The surface this binder covers lies on a GYD domain-containing protein from Alphaproteobacteria, and takes in a short helical stretch, the loops around it and parts of nearby strands. The binder is an 84-residue minibinder with three helices.

Target sequence: MTMYLHQANYSLTSMKGLVSNPQNRKEIVSKAFEAAGGRLIDAWMAFGEYDVVVISEFPSDVDAAALAMSIGSSGSLTNLKTTVLISMDDAVRAMKKAADITGAYTPPS

Starting binder sequence: GRAENERIGRAVVEDGIAFLEPIRDQLRREGDPKDRPMLLAIKMDLRYYHLLIDQGELADSAEIAEIGAQIERRTRAALAAKAQ

Here is the predicted structure of the unmutated complex.
């Protein structure tokens, strides 16, 4: 299972609906992640550039992409960004590999 | 008609922005965690109002009246929260 960070804004249509009918959509969104073969870890409304932040897990990037494409085609969200997350243990493995690559890499000049 | 409704709708939305932005800024500066739900509500209102202006959906008189009522309720709620 791979972890993903999702960030998005509500469209005008969604804003009209949420302003007129305030609701907690965490369970509805959780069911969509499960239908796509993944799992919602947690979701938040956020201050700043993005309205909503979600952490999820999926068996593969293809599964995460399928969810993003489905939600993106609905028109409910804009500026949807999905970022793969790497565990700290995997990051240590990458750092060790980077040391080996640095010795073999010739930068542009 | 439609041109007049759009002019009225824009004025209502612009007035709402002008009322809510100073309240948001003051609550943000004060930083009281009790104000976070109100700050989020104001953020959502301001995002919605800017979308209405940018996308030009301001000619329906019933919708304009509802937006005006929502602005009044938000302003009153924000002032009441500030008084606590």
């Amino acid at each position: 299972m791979t972890m993903y960070l999702h960030q998005a804004n509500y469209s005008l249509t969604s804003m009209k609906g949420l302003v007129s009918n305030p609701q907690n959509r965490k369970e509805i969104v959780s069911k969509a992640f499960e239908a796509a073969g993944g799992r919602l870890i947690d979701a938040w409304m956020a201050f700043g550039e993005y309205d909503v932040v979600v952490i999820s897990e999926f068996p593969s990037d293809v599964d995460a992409a399928a969810l993003a494409m489905s939600i993106g085609s609905s028109g409910s969200l804009t500026n949807l960004k999905t970022t793969v997350l790497i565990s700290m243990d995997d990051a240590v493995r990458a750092m060790k590999k980077a040391a080996d690559i640095t010795g073999a890499y010739t930068p542009p000049s | 008609g439609r041109a007049e409704n759009e002019r009225i709708g824009r004025a209502v939305v612009e007035d709402g922005i002008a009322f809510l932005e100073p309240i948001r800024d003051q609550l943000r500066r004060e930083g009281d965690p009790k104000d976070r739900p109100m700050l989020l509500a104001i953020k959502m209102d301001l995002r919605y109002y800017h979308l209405l202006i940018d996308q030009g959906e301001l000619a329906d008189s019933a919708e304009i009246a509802e937006i005006g009522a929502q602005i009044e309720r938000r302003t009153r709620a924000a002032l009441a929260a500030k008084a606590q």

All structures and binding outcomes here are computed predictions, and none comes from an assay. Each variant carries one or more swaps in the binder and is compared with the parent, the best design up to that point. The first parent is the starting design, which cannot be placed on the target with confidence.

The first variant is L40M+M44V+R47Y+L51V, all in helix 2, where the old residues have no reliable contacts to describe. It is predicted to bind more weakly than the parent. Its placement is also uncertain, so contacts cannot explain the difference.

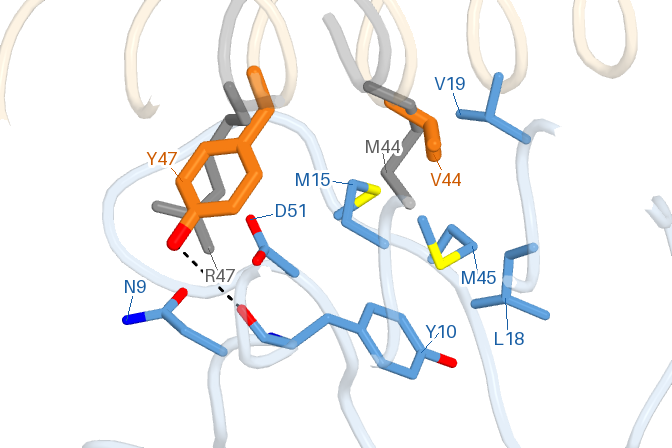
Binder swaps R47Y and M44V near target N9, Y10, M15, L18, M45 and D51, with old side chains gray, new ones orange and target residues blue. Each close-up shows one of several predicted models, with close polar atoms joined by dashes; a bond that most other predictions lack is treated as absent in the text.

R36G+Y48H+E63I+Q70M spreads its swaps over helices 2 and 3 of the same unplaced parent. Predicted affinity decreases, and again no trustworthy binding mode emerges.

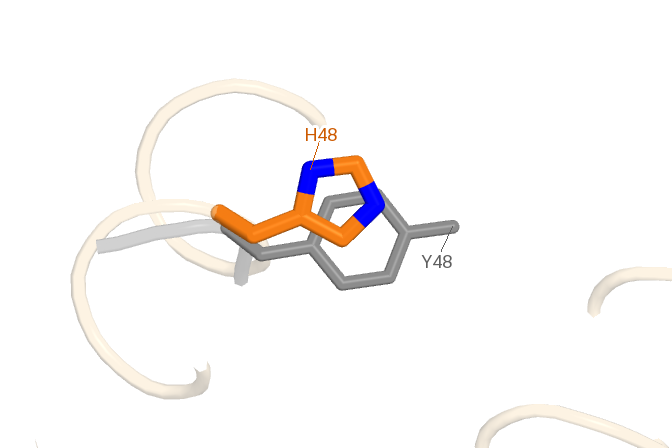
Binder swap Y48H, with the old binder laid onto the new pose and no target residue close enough to draw.

K43Y+Y48P+L52F+Q55N changes helix 2, still with no known partners for the old residues. The set is predicted to impair binding, and the complex remains unresolved. Proline tends to disrupt helices, but its share of the loss is unknown.

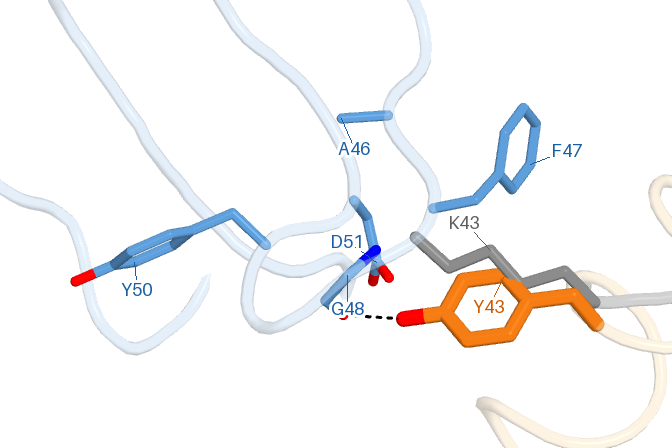
Binder swap K43Y near target A46, F47, G48, Y50 and D51.

L51Y+Q55E+E57I+E63K runs from helix 2 through the following loop into helix 3, at positions whose contacts are equally uncertain. Weaker binding is predicted, with no dependable interface to show why. The starting design remains the parent.

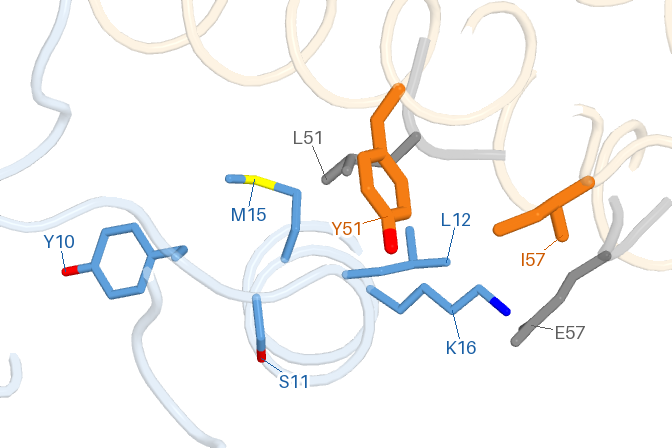
Binder swaps L51Y and E57I near target Y10, S11, L12, M15 and K16.

M38F replaces a flexible helix 2 methionine, with no established contacts, by a rigid aromatic residue. Predicted affinity increases greatly, and this variant becomes the parent. The binder now has a defined position, with helices 2 and 3 against the target, yet F38 itself makes no consistent contact there. It may steady the binder's own fold, though the interface contacts cannot confirm this.

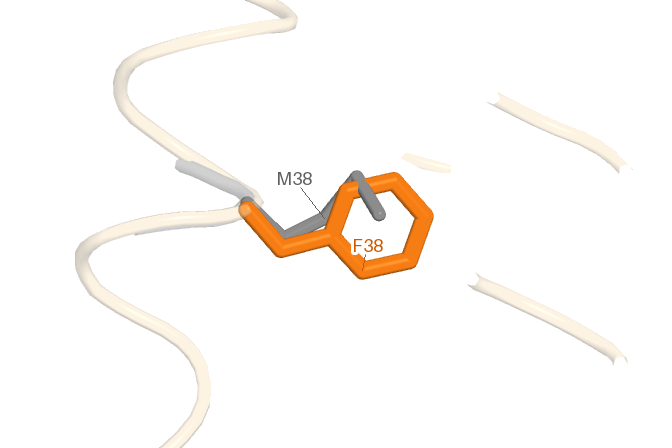
Binder swap M38F, with no target residue close enough to draw.

In R36K+L39G+Y48F+L52Y, the old R36 grazes target F47 and L39 rests against it. Binder Y48 lies over target L12, K16 and V19, and binder L52 meets target L12. The variant is predicted to bind much more weakly. F48 and Y52 keep their partners, with F48 adding target M15, but K36 and G39 no longer engage the target. Binder K43 also loses hydrogen bonds to the backbone of target A46 and Y50. Glycine removes a hydrophobic side chain and favors helices poorly, so it may loosen this end of the interface.

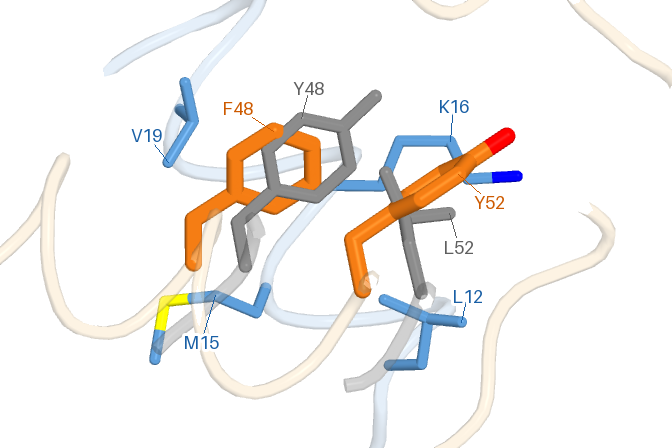
Binder swaps Y48F and L52Y near target L12, M15, K16 and V19.

Next comes L40I+M44I+D45Y+Y48W. In the parent, L40 touches target M45 and F47, M44 reaches target M15, L18 and M45, D45 brushes target V19, and Y48 covers target L12, K16 and V19. Together the swaps are predicted to impair binding. The new Y45 settles against target V19, but I40 loses target M45, I44 gives up target M15 and L18 while gaining F47, and W48 trades target L12 for M15. Isoleucine branches close to the backbone and may lack the reach these positions need.

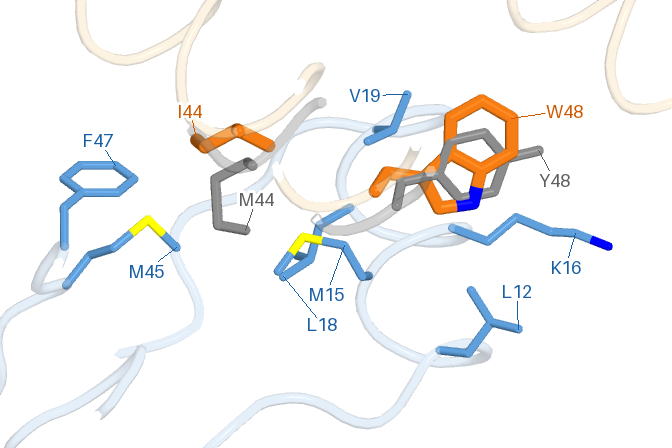
Binder swaps Y48W and M44I near target L12, M15, K16, L18, V19, M45 and F47.

L40I+L51M+A65L+R74S alters L40 beside target M45 and F47, L51 beside target L12 and M15, and A65, which has no target partner. The old R74 leans on target V19 and hydrogen-bonds to its backbone. Predicted affinity decreases. I40 and M51 keep their neighbors and add target A46 and S11, respectively, while S74 loses touch. Binder Q70 picks up backbone hydrogen bonds to target V19 and S20, but these gains apparently do not offset the losses, which include binder I67's contact with target S20.

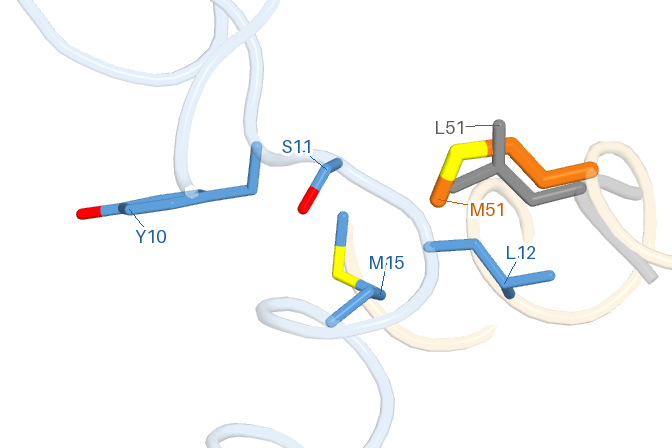
Binder swap L51M near target Y10, S11, L12 and M15.

R36K+R47E+Q55G+R74A involves R36 at the edge of target F47, Q55 against target L12, and R74 on target V19. Binder R47 touches target M15, hydrogen-bonds to the backbone of target Y10 and forms a salt bridge with target D51. A large drop in affinity is predicted. The binder shifts, G55 and A74 make no lasting contact, and E47 puts a negative charge close to target D51. Turning attraction into repulsion is a likely contributor, although it is not tested alone.

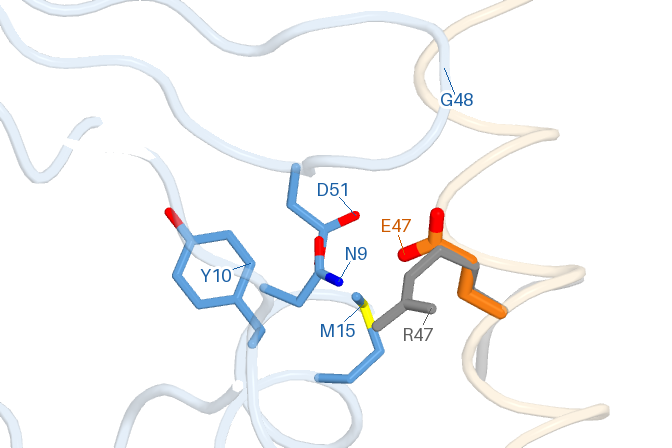
Binder swap R47E near target N9, Y10, M15, G48 and D51.

Q26E adds a negative charge in helix 1, where the glutamine has no regular contact with the target. Predicted binding is essentially unchanged, so the parent stays. The glutamate is also out of contact, which probably explains the indifference.

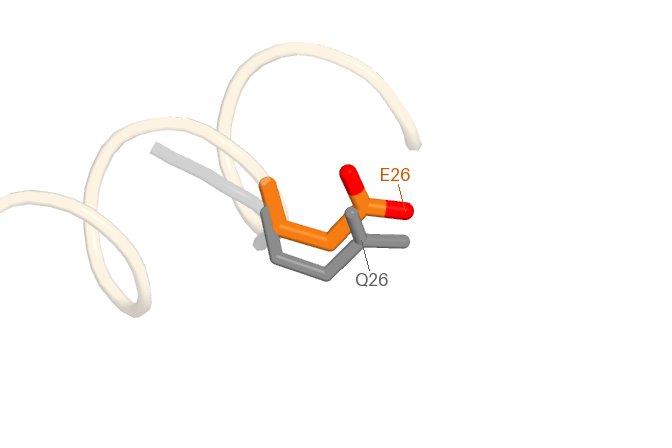
Binder swap Q26E, with no target residue close enough to draw.

E14L+L40M+D45Y+A80E combines two positions off the interface, E14 and A80, with L40 on target M45 and F47 and D45 at the fringe of target V19. This variant is predicted to bind more tightly and becomes the parent, carrying all four swaps forward along with F38. M40 extends to target A46 and Y45 sits against target V19, while L14 and E80 remain out of contact. Binder R74 gains a hydrogen bond to the backbone of target S20 and a contact with target P22. Fuller hydrophobic coverage is a plausible reason, but no single swap can be credited, and D45Y has also appeared in a variant predicted to bind more weakly.

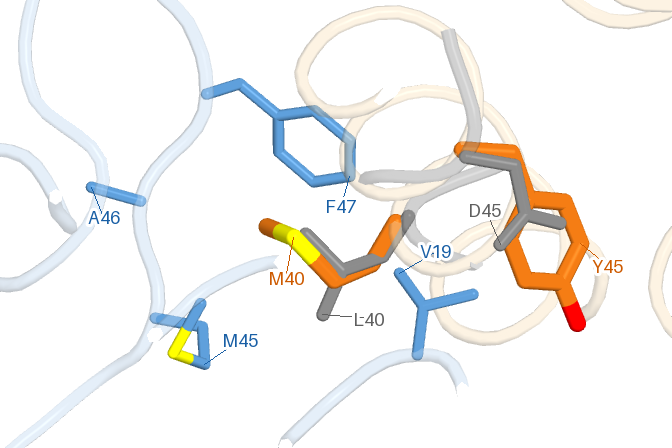
Binder swaps L40M and D45Y near target V19, M45, A46 and F47.

In K43E+L51N+L52F+R74K, the old K43 hydrogen-bonds to the backbone of target A46, G48 and Y50, lies along target F47 and pairs with the charge of target D51. Binder L51 touches target L12 and M15, L52 touches target L12, and R74 engages target V19, S20 and P22. The combination is predicted to impair binding severely, and the binder can no longer be placed reliably. Glutamate cannot donate lysine's hydrogen bonds and would repel target D51, while asparagine would bring a polar group to a hydrophobic patch. Either could contribute.

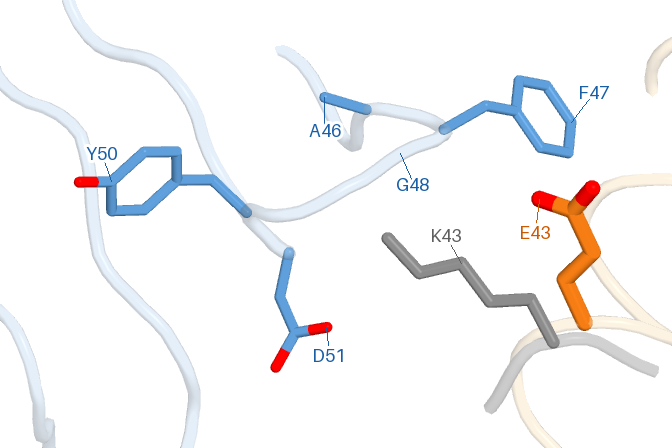
Binder swap K43E, with the variant laid onto the earlier design's pose, near target A46, F47, G48, Y50 and D51.

R47K exchanges one positive side chain for another. The arginine contacts target N9 and M15, the backbone of target Y10 and the charge of target D51. Predicted affinity stays about level, and the parent is retained. Lysine keeps target M15 and the salt bridge but lets go of target N9 and Y10. This suggests that charge and a long side chain matter more here than arginine's backbone hydrogen bond.

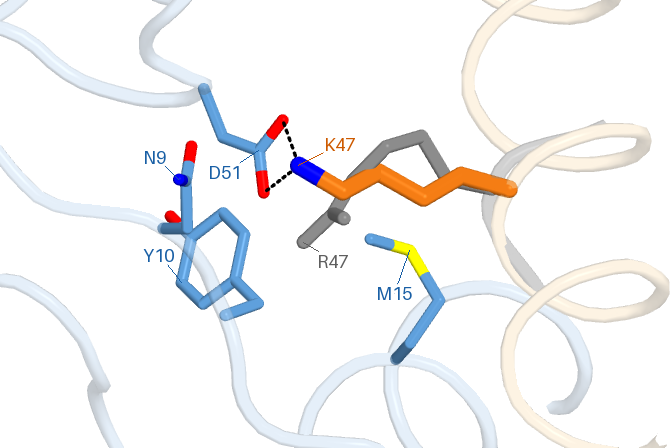
Binder swap R47K near target N9, Y10, M15 and D51.

Y48N puts a small polar residue in place of the tyrosine that lies across target L12 and K16. The variant is predicted to bind far more weakly, and its position on the target becomes uncertain. This single swap shows how much the prediction depends on binder Y48. Its broad ring probably covers the leucine and the hydrocarbon stem of the lysine in a way asparagine cannot.

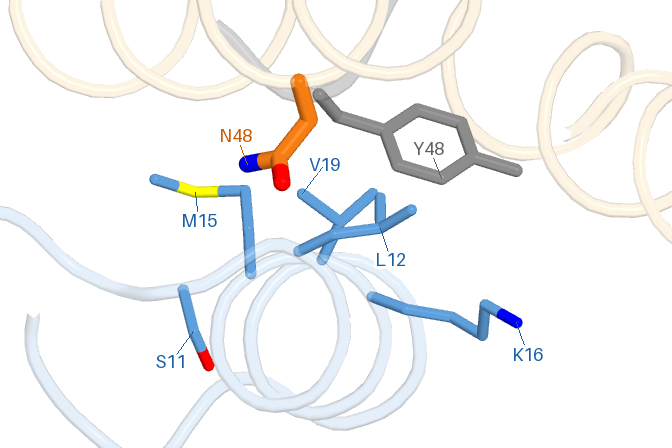
Binder swap Y48N, with the variant laid onto the earlier design's pose, near target S11, L12, M15, K16 and V19.

K43Y, now on its own, replaces the lysine that binds the backbone of target A46, G48 and Y50, touches target F47 and pairs with target D51. Predicted affinity decreases sharply. Tyrosine retains only the contact with target F47, and binder R47 loses its hold on target N9 and Y10. The loop's backbone oxygens and the nearby aspartate seem to call for a compact, positive hydrogen-bond donor, which an aromatic ring does not supply.

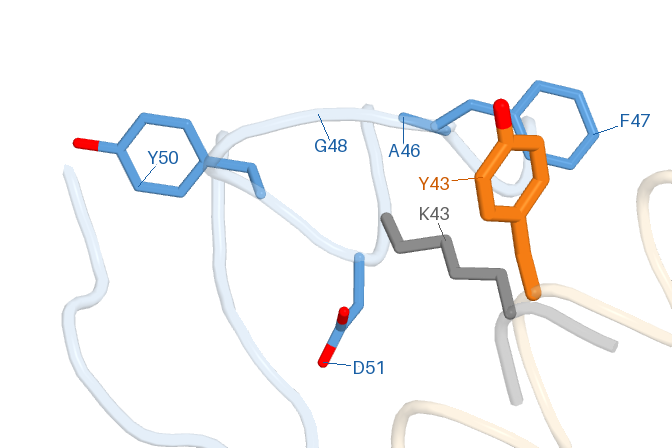
Binder swap K43Y near target A46, F47, G48, Y50 and D51.

L51F+E57P+I71K+R74S changes L51 on target L12 and M15, loop residue E57 on target L12, I71 on target V19, and R74 along target V19, S20 and P22. Much weaker binding is predicted, with no reliable placement left to inspect. A charged lysine facing a valine and the removal of arginine's hydrogen bonds are both possible causes, but the four effects cannot be separated.

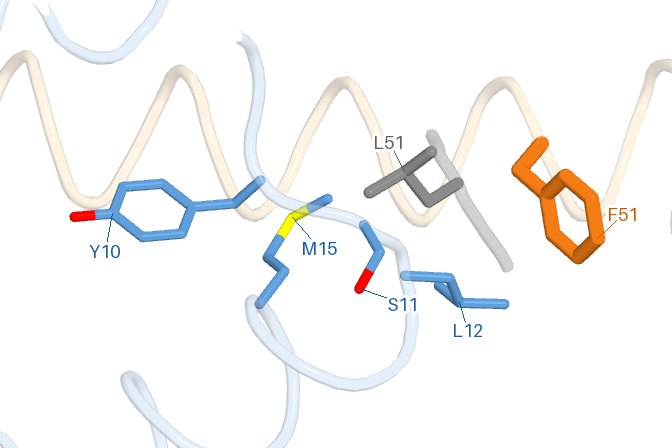
Binder swap L51F near target Y10, S11, L12 and M15.

L51I keeps the size and hydrophobicity of the leucine that touches target L12 and M15, and only moves its branch. The swap is predicted to impair binding. Isoleucine still meets target L12 but misses M15. Binder R47 also loses target M15, and binder Q55 loses target L12. Shape evidently matters at this position, with leucine's more distant branch likely giving the better fit.

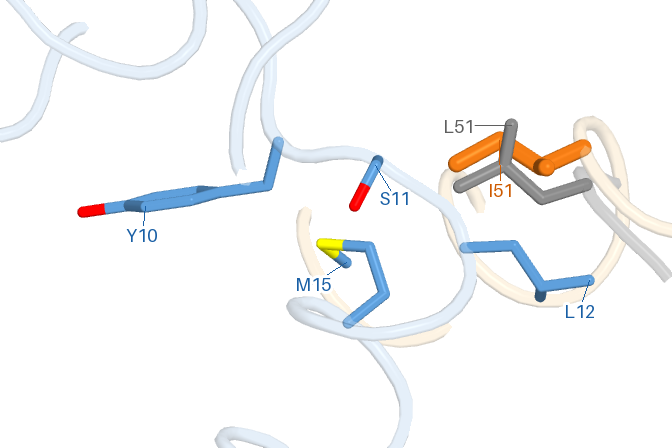
Binder swap L51I near target Y10, S11, L12 and M15.

M44I+R47K+L51I+Q70N replaces M44 on target M15, L18 and M45, R47 on target N9, Y10, M15 and D51, L51 on target L12 and M15, and Q70, which skims target V19 and S20. This variant is predicted to bind much more weakly. K47 keeps the salt bridge and hydrogen-bonds to target N9, but I44 holds only target M45, I51 holds only target L12, and N70 is out of contact. The loss exceeds that of L51I alone, plausibly because both isoleucines withdraw from target M15.

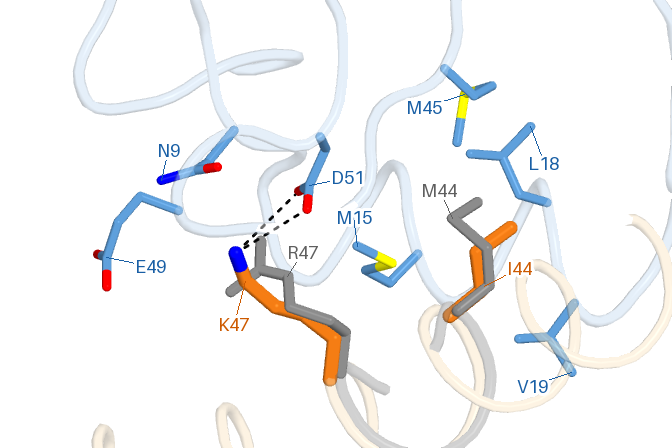
Binder swaps R47K and M44I near target N9, M15, L18, V19, M45 and D51.

I71M lengthens the helix 3 side chain that rests on target V19. Predicted binding hardly changes, and the parent stands. Methionine makes the same contact, although binder R47 slips off target M15. Either hydrophobic shape appears adequate here.

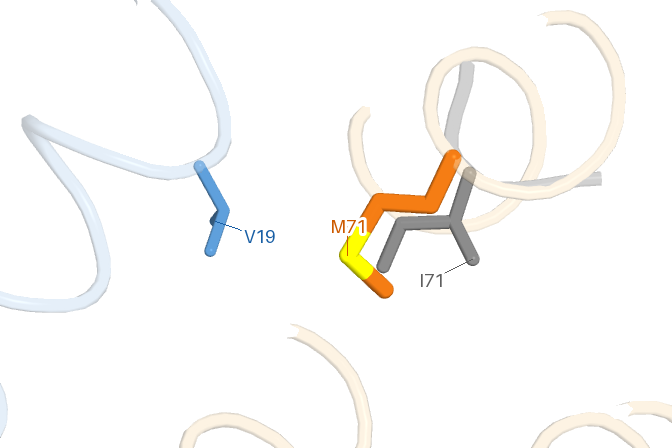
Binder swap I71M near target V19.

The best design overall is the starting binder with E14L+M38F+L40M+D45Y+A80E. It is predicted to bind far more tightly than the start, through an interface modelled with confidence.

Final binder sequence: GRAENERIGRAVVLDGIAFLEPIRDQLRREGDPKDRPFLMAIKMYLRYYHLLIDQGELADSAEIAEIGAQIERRTRAALEAKAQ

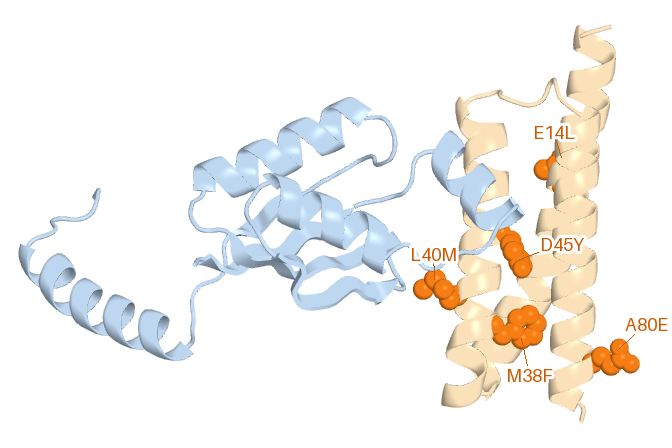
The whole final complex, with the target pale blue, the binder pale orange and side chains that differ from the start as orange spheres.

For this target, the predictions favor a helix that combines positive charges with closely fitted hydrophobic side chains. Binder position 43 wants lysine, aimed at the backbone of target A46, G48 and Y50 and at target D51. Position 47 wants a second positive charge for that aspartate, and arginine or lysine serves. Around target L12, M15 and K16, the predictions favor tyrosine at binder position 48 and leucine at 51. Phenylalanine at binder position 38 brings a large predicted gain without a steady contact of its own.

Evidence from grouped swaps is less certain, but it supports long hydrophobic residues at binder positions 39, 40 and 44, over target F47, M45 and L18. It also supports tyrosine at binder 45 beside target V19, and arginine at 74 for the backbone of target V19 and S20. Binder position 71 accepts isoleucine or methionine. The predictions argue against acidic residues facing target D51, tyrosine at binder 43, a small polar residue at 48, and isoleucine at 51 and probably at 44.